# Side-chain substitutions in a minibinder against a VbhA domain protein

The target is an antitoxin VbhA domain-containing protein from Butyrivibrio, and the sequence used may be a single domain of it. Its binding site is an extended, almost entirely helical surface, with hydrophobic side chains interspersed among charged ones.

Target sequence: MEIEECIKDAFEDSMQLFVQTEEYKKERDEINDMIITFRAMLDVNRQLQFNEIVDAITVADGKLASEAYLHGVVEGIALREKIIG

Starting minibinder, 94 residues: DSEKELKKEFAKILKKMVKQKLKMLKSVNKTLVKMAKKLYGSEDDDVEDLVDDVYDYYIDLVDNEAKSIDDLNKIIKSALTIYYVVSVLVIILP

Predicted complex (target, then binder):
């Protein structure tokens, strides 16, 4: 449990550092500007469909990645204990 | 033709979104590898290189192989699966 909490904290810290970089912020803003410009060219019904597709792709990626990697580390620790222990 | 150009711009937006997600996965995974090396005393740098190689592989798929939204979704899911396997390997190899 303590190791798992340390790994979870490292995930959250790494994600916070990544999203605060100027490179990420610039790229995020460029993507948002592209989305806004493209959406403005669509009628209302197509705007709704576009937003649903963007949302489906953007899924809470940070949380999803954190859950996947934390789960992998927890499973690896359990497997290592069975092999070694 | 106007419709064709809209589809091109749409694909460009989706590809950039997917690439940003792959950059995030790489960054987070490298941090976990470094932490695992400190916890288990590993000096093997090959796993950090693997994280970079996985990133490069999936970026190439986005640029050169993805032709649909479904392809892009498969790429992200595949990348998550591979990085999950990397996380397991980092723990059990030492």
């Amino acid at each position: 449990m303590e190791i798992e909490e340390c790994i979870k904290d490292a995930f959250e810290d790494s994600m916070q550092l990544f999203v605060q970089t100027e490179e990420y912020k610039k790229e995020r803003d460029e993507i948002n500007d592209m989305i806004i410009t493209f959406r403005a060219m669509l009628d209302v019904n197509r705007q709704l469909q576009f937003n649903e597709i963007v949302d489906a792709i953007t899924v809470a990626d940070g949380k999803l990645a954190s859950e996947a990697y934390l789960h992998g580390v927890v499973e690896g620790i359990a497997l290592r204990e069975k092999i070694i222990g | 033709d106007s419709e064709k150009e809209l589809k091109k711009e749409f694909a460009k937006i989706l590809k950039k979104m997917v690439k940003q997600k792959l950059k995030m996965l790489k960054s987070v995974n490298k941090t976990l590898v470094k932490m695992a090396k400190k916890l288990y005393g590993s000096e093997d740098d090959d796993v950090e290189d693997l994280v970079d190689d996985v990133y490069d592989y999936y970026i190439d798929l986005v640029d050169n192989e993805a032709k649909s939204i479904d392809d892009l979704n498969k790429i992200i899911k595949s990348a998550l699966t591979i990085y999950y396997v990397v996380s397991v390997l980092v723990i059990i190899l030492p």

Structures and outcomes alike are computed predictions, with nothing measured in the laboratory. The binder meets the target through helices 1 and 3. Each mutant is made from, and compared with, the template, meaning the best design so far. All substitutions are in the binder.

## 1. E to K at position 3

Relative to the starting template, E to K at position 3 is predicted to disfavor complex formation. E3, early in helix 1, grazes target R46, so lysine may replace a weak attraction with repulsion. The template is unchanged.

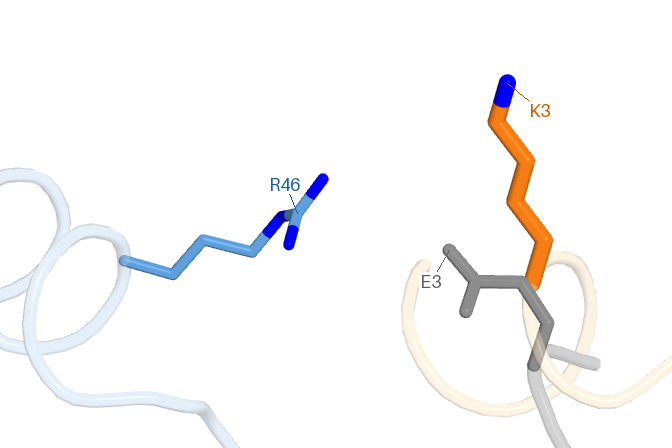
E to K at position 3 beside target R46, with the old side chain gray, the new one orange and target residues blue. The close-ups each come from a single predicted structure, whose polar contacts are dashed; the discussion ignores those that don't recur across predictions.

## 2. E to W at position 3, K to M at position 21

Per the model, E to W at position 3 with K to M at position 21 probably lowers affinity. In helix 1, E3 lies near target R46, and K21 rests against target I57 and D61. Both substitutions remove a potentially complementary charge, and either could be responsible.

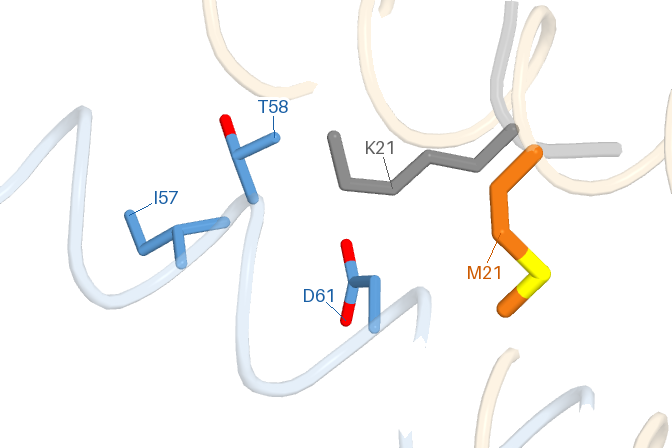
K to M at position 21, with target I57, T58 and D61.

## 3. K to R at position 21, S to T at position 87, I to V at position 91

These three substitutions leave a weaker predicted binder. Arginine keeps the charge of K21, while threonine enlarges S87, which skims target G72 from helix 3. Valine shortens I91, which fits against target V73, G76, I77 and R80. Each change is conservative, and their effects cannot be separated.

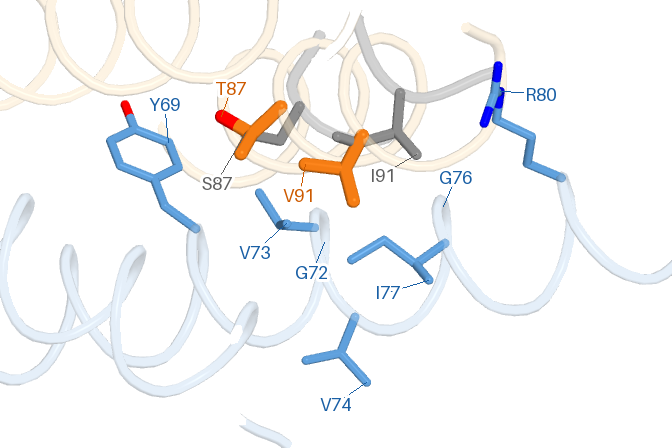
I to V at position 91 and S to T at position 87, overlaid on the template's pose, with target Y69, G72, V73, G76, I77 and R80.

## 4. L to S at position 25, L to V at position 39

When L to S at position 25 and L to V at position 39 enter helix 1, predicted binding declines. L25 touches target Y69, whereas L39 has no consistent partner on the target. Serine may sacrifice hydrophobic contact, and both new residues favor helices less than leucine does.

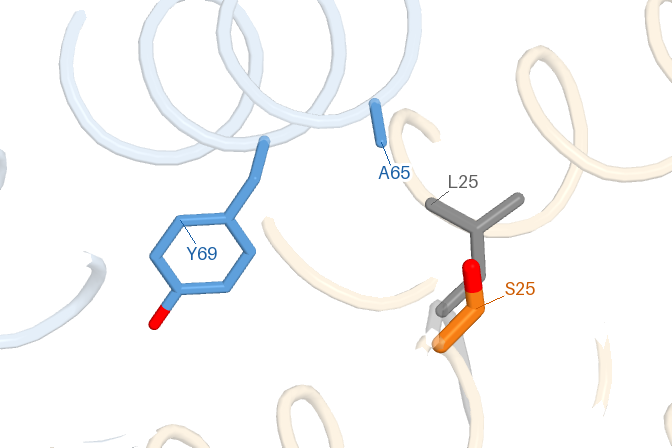
L to S at position 25, with target A65 and Y69.

## 5. K to V at position 12, K to D at position 16

K to V at position 12 with K to D at position 16 is likely a large setback. Both helix 1 lysines lie against target M34, and K16 also reaches target I31. Shorter side chains may lose this packing, and aspartate would bring negative charge near target E30.

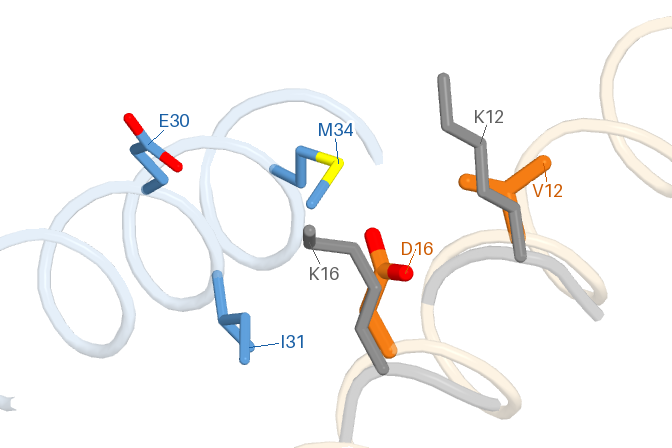
K to D at position 16 and K to V at position 12, with target E30, I31 and M34.

## 6. I to E at position 91

Compared with the template, I to E at position 91 is expected to disfavor complex formation. I91 covers the largely nonpolar target patch of V73, G76 and I77. Burying a carboxylate there probably costs more than any attraction to target R80 returns.

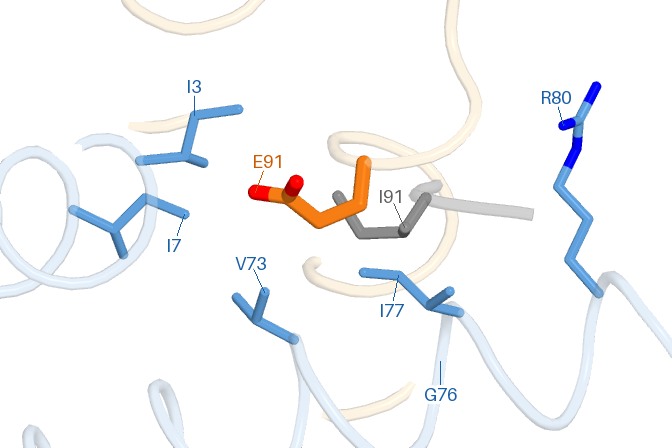
I to E at position 91, with target V73, G76, I77 and R80.

## 7. K to M at position 12

In the model, K to M at position 12 probably does not alter affinity. Methionine keeps the contact with target M34, suggesting that lysine's charge is dispensable here. Elsewhere, binder L14 gains target I53, while binder L25 and Y83 lose target Y69. The substitution is not kept.

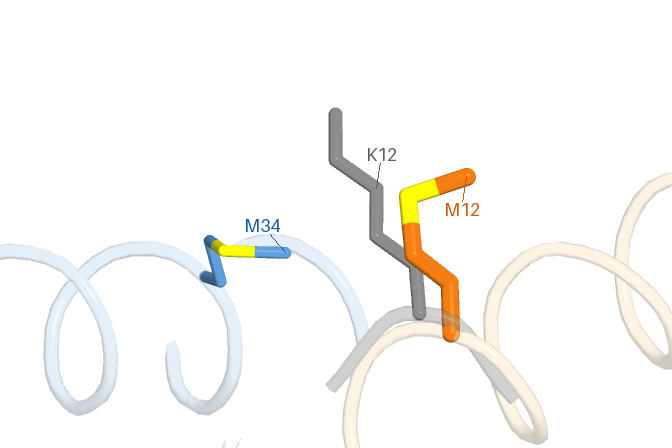
K to M at position 12, with target M34.

## 8. Q to A at position 20

Q to A at position 20 yields a weaker predicted binder. Q20 extends from helix 1 to target Y24, E27 and I31. The mutant cannot be placed reliably, but alanine is probably too short to fill that space.

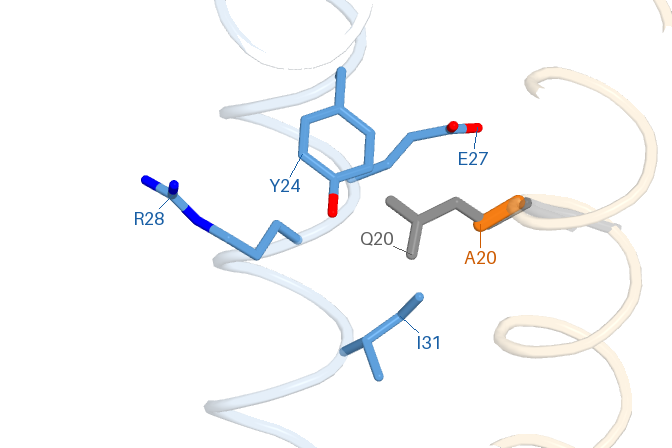
Q to A at position 20, with target Y24, E27, R28 and I31.

## 9. E to Q at position 9, N to T at position 29

With E to Q at position 9 and N to T at position 29 in helix 1, predicted binding holds steady. Glutamine lies on target F38 as glutamate does. T29 forms a hydrogen bond to target Y69, which N29 only brushes, but no net benefit follows and neither substitution is kept.

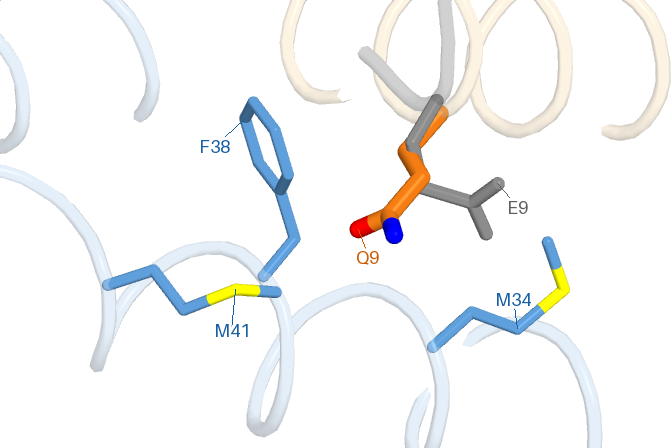
E to Q at position 9, with target M34, F38 and M41.

## 10. Q to F at position 20, Y to Q at position 84

Q to F at position 20 with Y to Q at position 84 is likely a setback. A rigid ring may fit poorly where Q20 meets target Y24, E27 and I31. Helix 3 also loses the flat surface that Y84 lays over target H71 and G72.

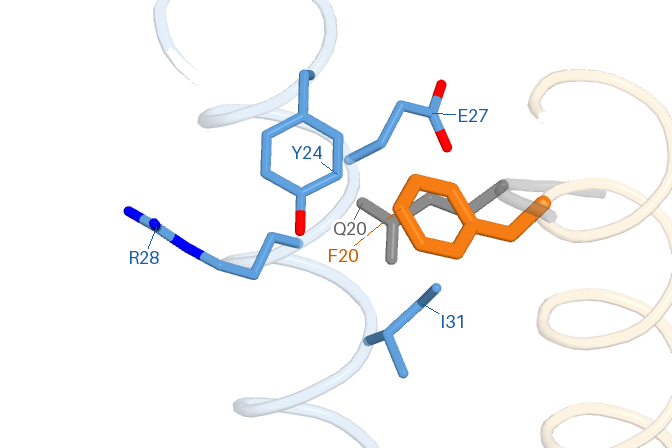
Q to F at position 20, with target Y24, E27, R28 and I31.

## 11. S to K at position 87

Relative to the template, S to K at position 87 is predicted to strongly disfavor complex formation. S87 makes only light contact with target Y69, G72 and V73. The helices probably approach too closely here to admit a long, charged side chain, so sparse contact need not mean spare room.

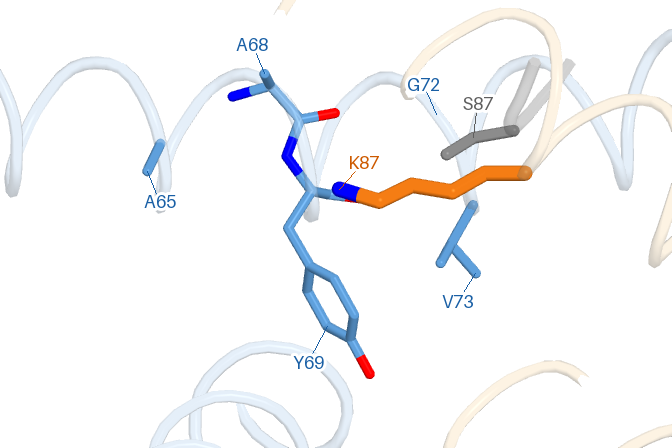
S to K at position 87, with target A68, Y69, G72 and V73.

## 12. Y to F at position 84

Per the model, Y to F at position 84 probably leaves affinity unaltered. The ring still covers target H71 and G72, so the hydroxyl appears unnecessary. Binder L32 gains target A10, while contacts from binder L14, L25 and Y83 drop away. The template keeps tyrosine.

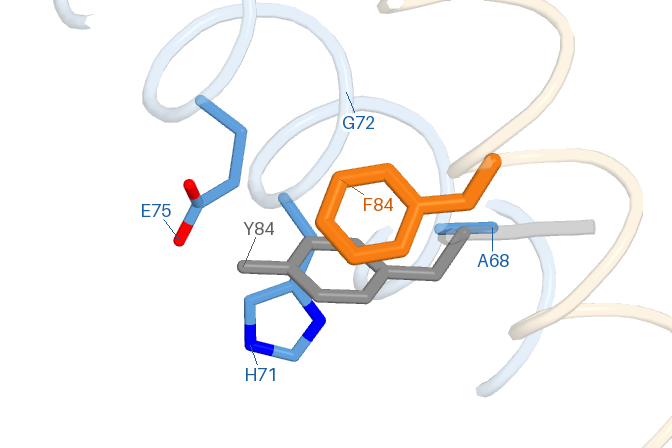
Y to F at position 84, with target A68, H71, G72 and E75.

## 13. V to F at position 28, P to W at position 94

V to F at position 28 with P to W at position 94 gives a weaker predicted binder. V28 in helix 1 nestles among target F11, M15 and Y69, and the terminal P94 grazes target R80. Crowding at position 28 is plausible, although tryptophan could also contribute.

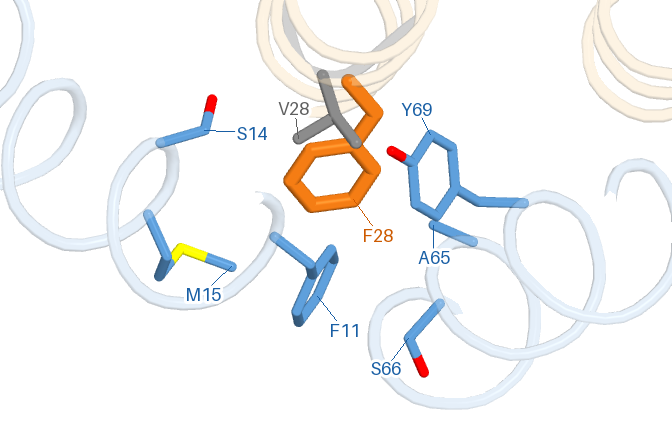
V to F at position 28, with target F11, S14, M15 and Y69.

## 14. M to R at position 17

When M to R at position 17 is introduced, modelled binding declines. M17 projects from helix 1 onto target V54, I57 and T58, a mostly nonpolar surface that probably compensates poorly for a buried charge. The starting design remains the template.

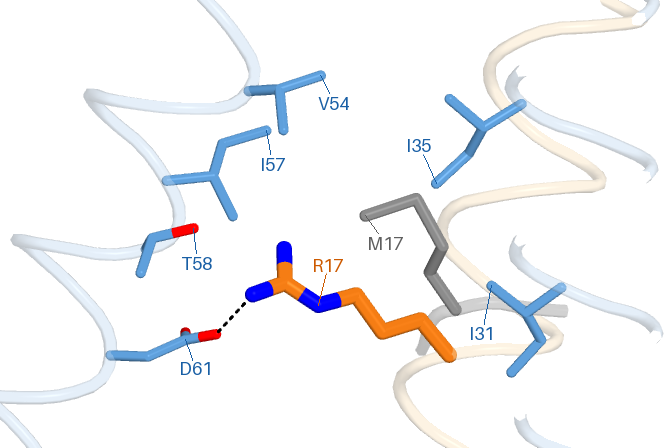
M to R at position 17, with target I31, V54, I57 and T58.

## 15. I to R at position 76, Y to F at position 84

I to R at position 76 with Y to F at position 84 is likely an improvement. I76 in helix 3 makes no consistent target contact, whereas arginine forms a salt bridge with target D61. F84 adds target A68 to the ring's contacts. Elsewhere, binder I92 and P94 gain backbone hydrogen bonds to target R80, and some helix 1 packing is lost.

Because the phenylalanine substitution alone is neutral in mutant 12, arginine probably supplies the gain. This mutant becomes the template.

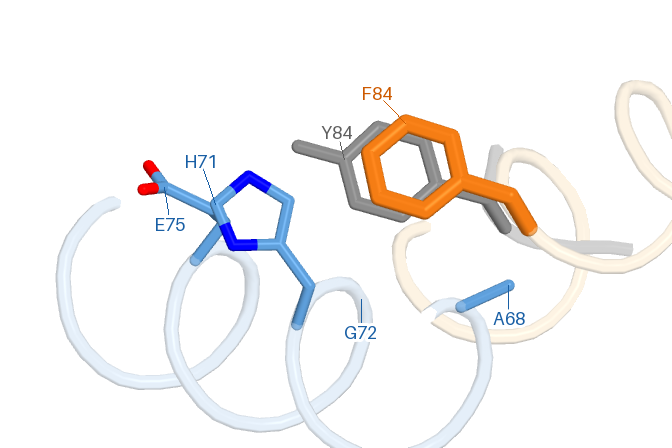
Y to F at position 84, beside target A68, H71, G72 and E75.

## 16. T to N at position 31

Against the new template, T to N at position 31 is predicted to strongly favor complex formation. Both side chains sit against target S14 and hydrogen bond to it, so the contacts do not explain the gain. Asparagine's longer, unbranched stem may suit this part of helix 1 better. The substitution is carried forward.

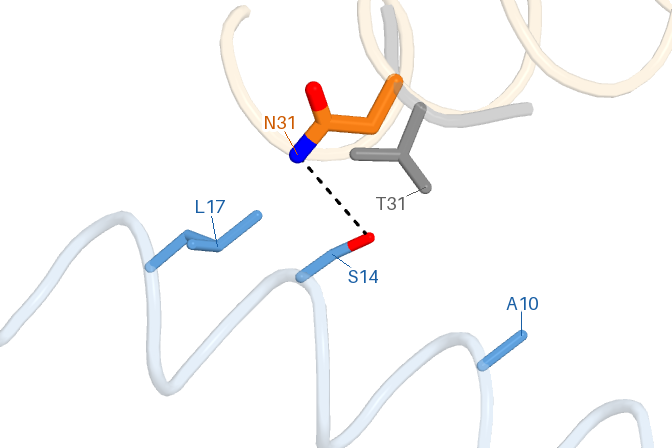
T to N at position 31, with target A10, S14 and L17.

## 17. P to V at position 94

According to the model, P to V at position 94 probably boosts affinity. In the terminal loop, P94 has a backbone hydrogen bond to target R80, which valine only brushes. The contacts offer no explanation, though a less constrained terminus might help. Valine joins the template.

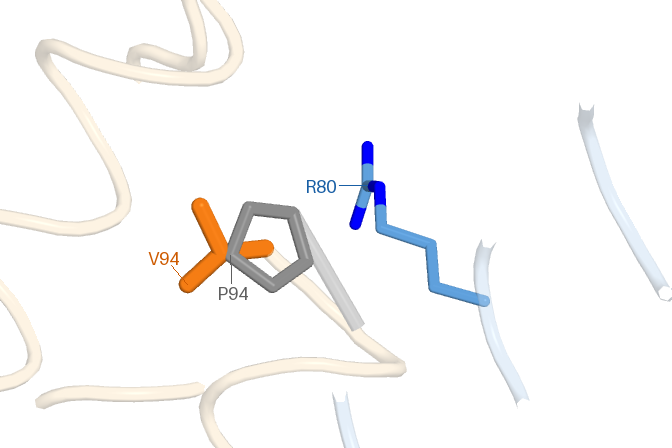
P to V at position 94, with target R80.

## 18. D to P at position 1, E to M at position 9, F to Y at position 84

Together, these three substitutions leave a stronger predicted binder. Unlike D1, P1 in the opening loop contacts target M41, and M9 reaches the same residue while retaining target F38. Y84 keeps the contacts of F84. Binder Y83 gains target A65 and A68, including a hydrogen bond to the A65 backbone, while binder V28 loses target M15 and binder N31 loses its hydrogen bond to target S14.

Added hydrophobic cover around target M41 is a plausible cause, but no substitution is isolated. All three are kept.

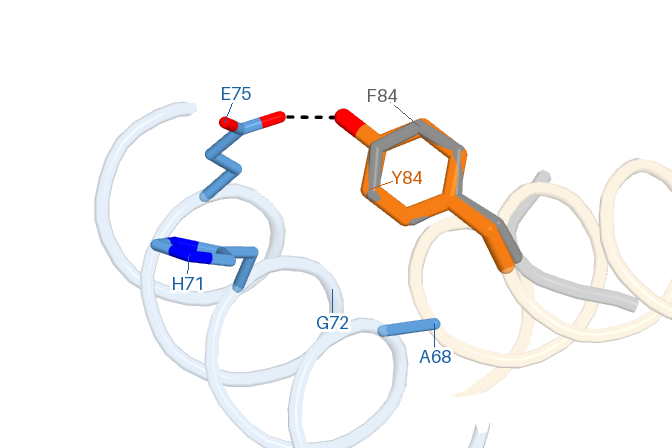
F to Y at position 84, with target A68, H71, G72 and E75.

## The resulting design and the target's preferences

Mutant 18 ranks highest, far above the start, and its interface is predicted with confidence. It differs from the start by P1, M9, N31, R76 and V94.

Final sequence: PSEKELKKMFAKILKKMVKQKLKMLKSVNKNLVKMAKKLYGSEDDDVEDLVDDVYDYYIDLVDNEAKSIDDLNKIRKSALTIYYVVSVLVIILV

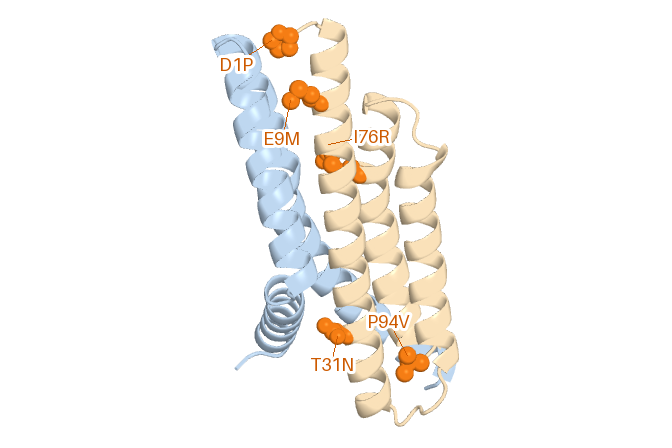
The final complex, with the target pale blue, the binder pale orange and side chains that differ from the start as orange spheres.

The predictions favor an extended hydrophobic face on binder helix 1. L6, M9, F10 and I13 surround target F38, M17 meets target V54 and I57, and M24 and V28 cover target F18 and F11. Among the binder's polar positions, glutamine is preferred to alanine at 20, asparagine strongly to threonine at 31, and glutamate to lysine at 3. In the final model, binder E3 pairs with target R46, binder K16 with target E30, and binder K23 with target E23 and E27.

On binder helix 3, the predictions favor arginine at 76 opposite target D61, an aromatic ring at 84 (tyrosine or phenylalanine), a small residue at 87 and hydrophobic isoleucine at 91. Valine is preferred to proline at the C terminus. They disfavor introducing charge at 17, 87 or 91, where the binder faces mostly nonpolar surface. With less certainty, since these substitutions come only in combinations, they also disfavor a short acid at 16, serine at 25 and a bulky ring at 20 or 28.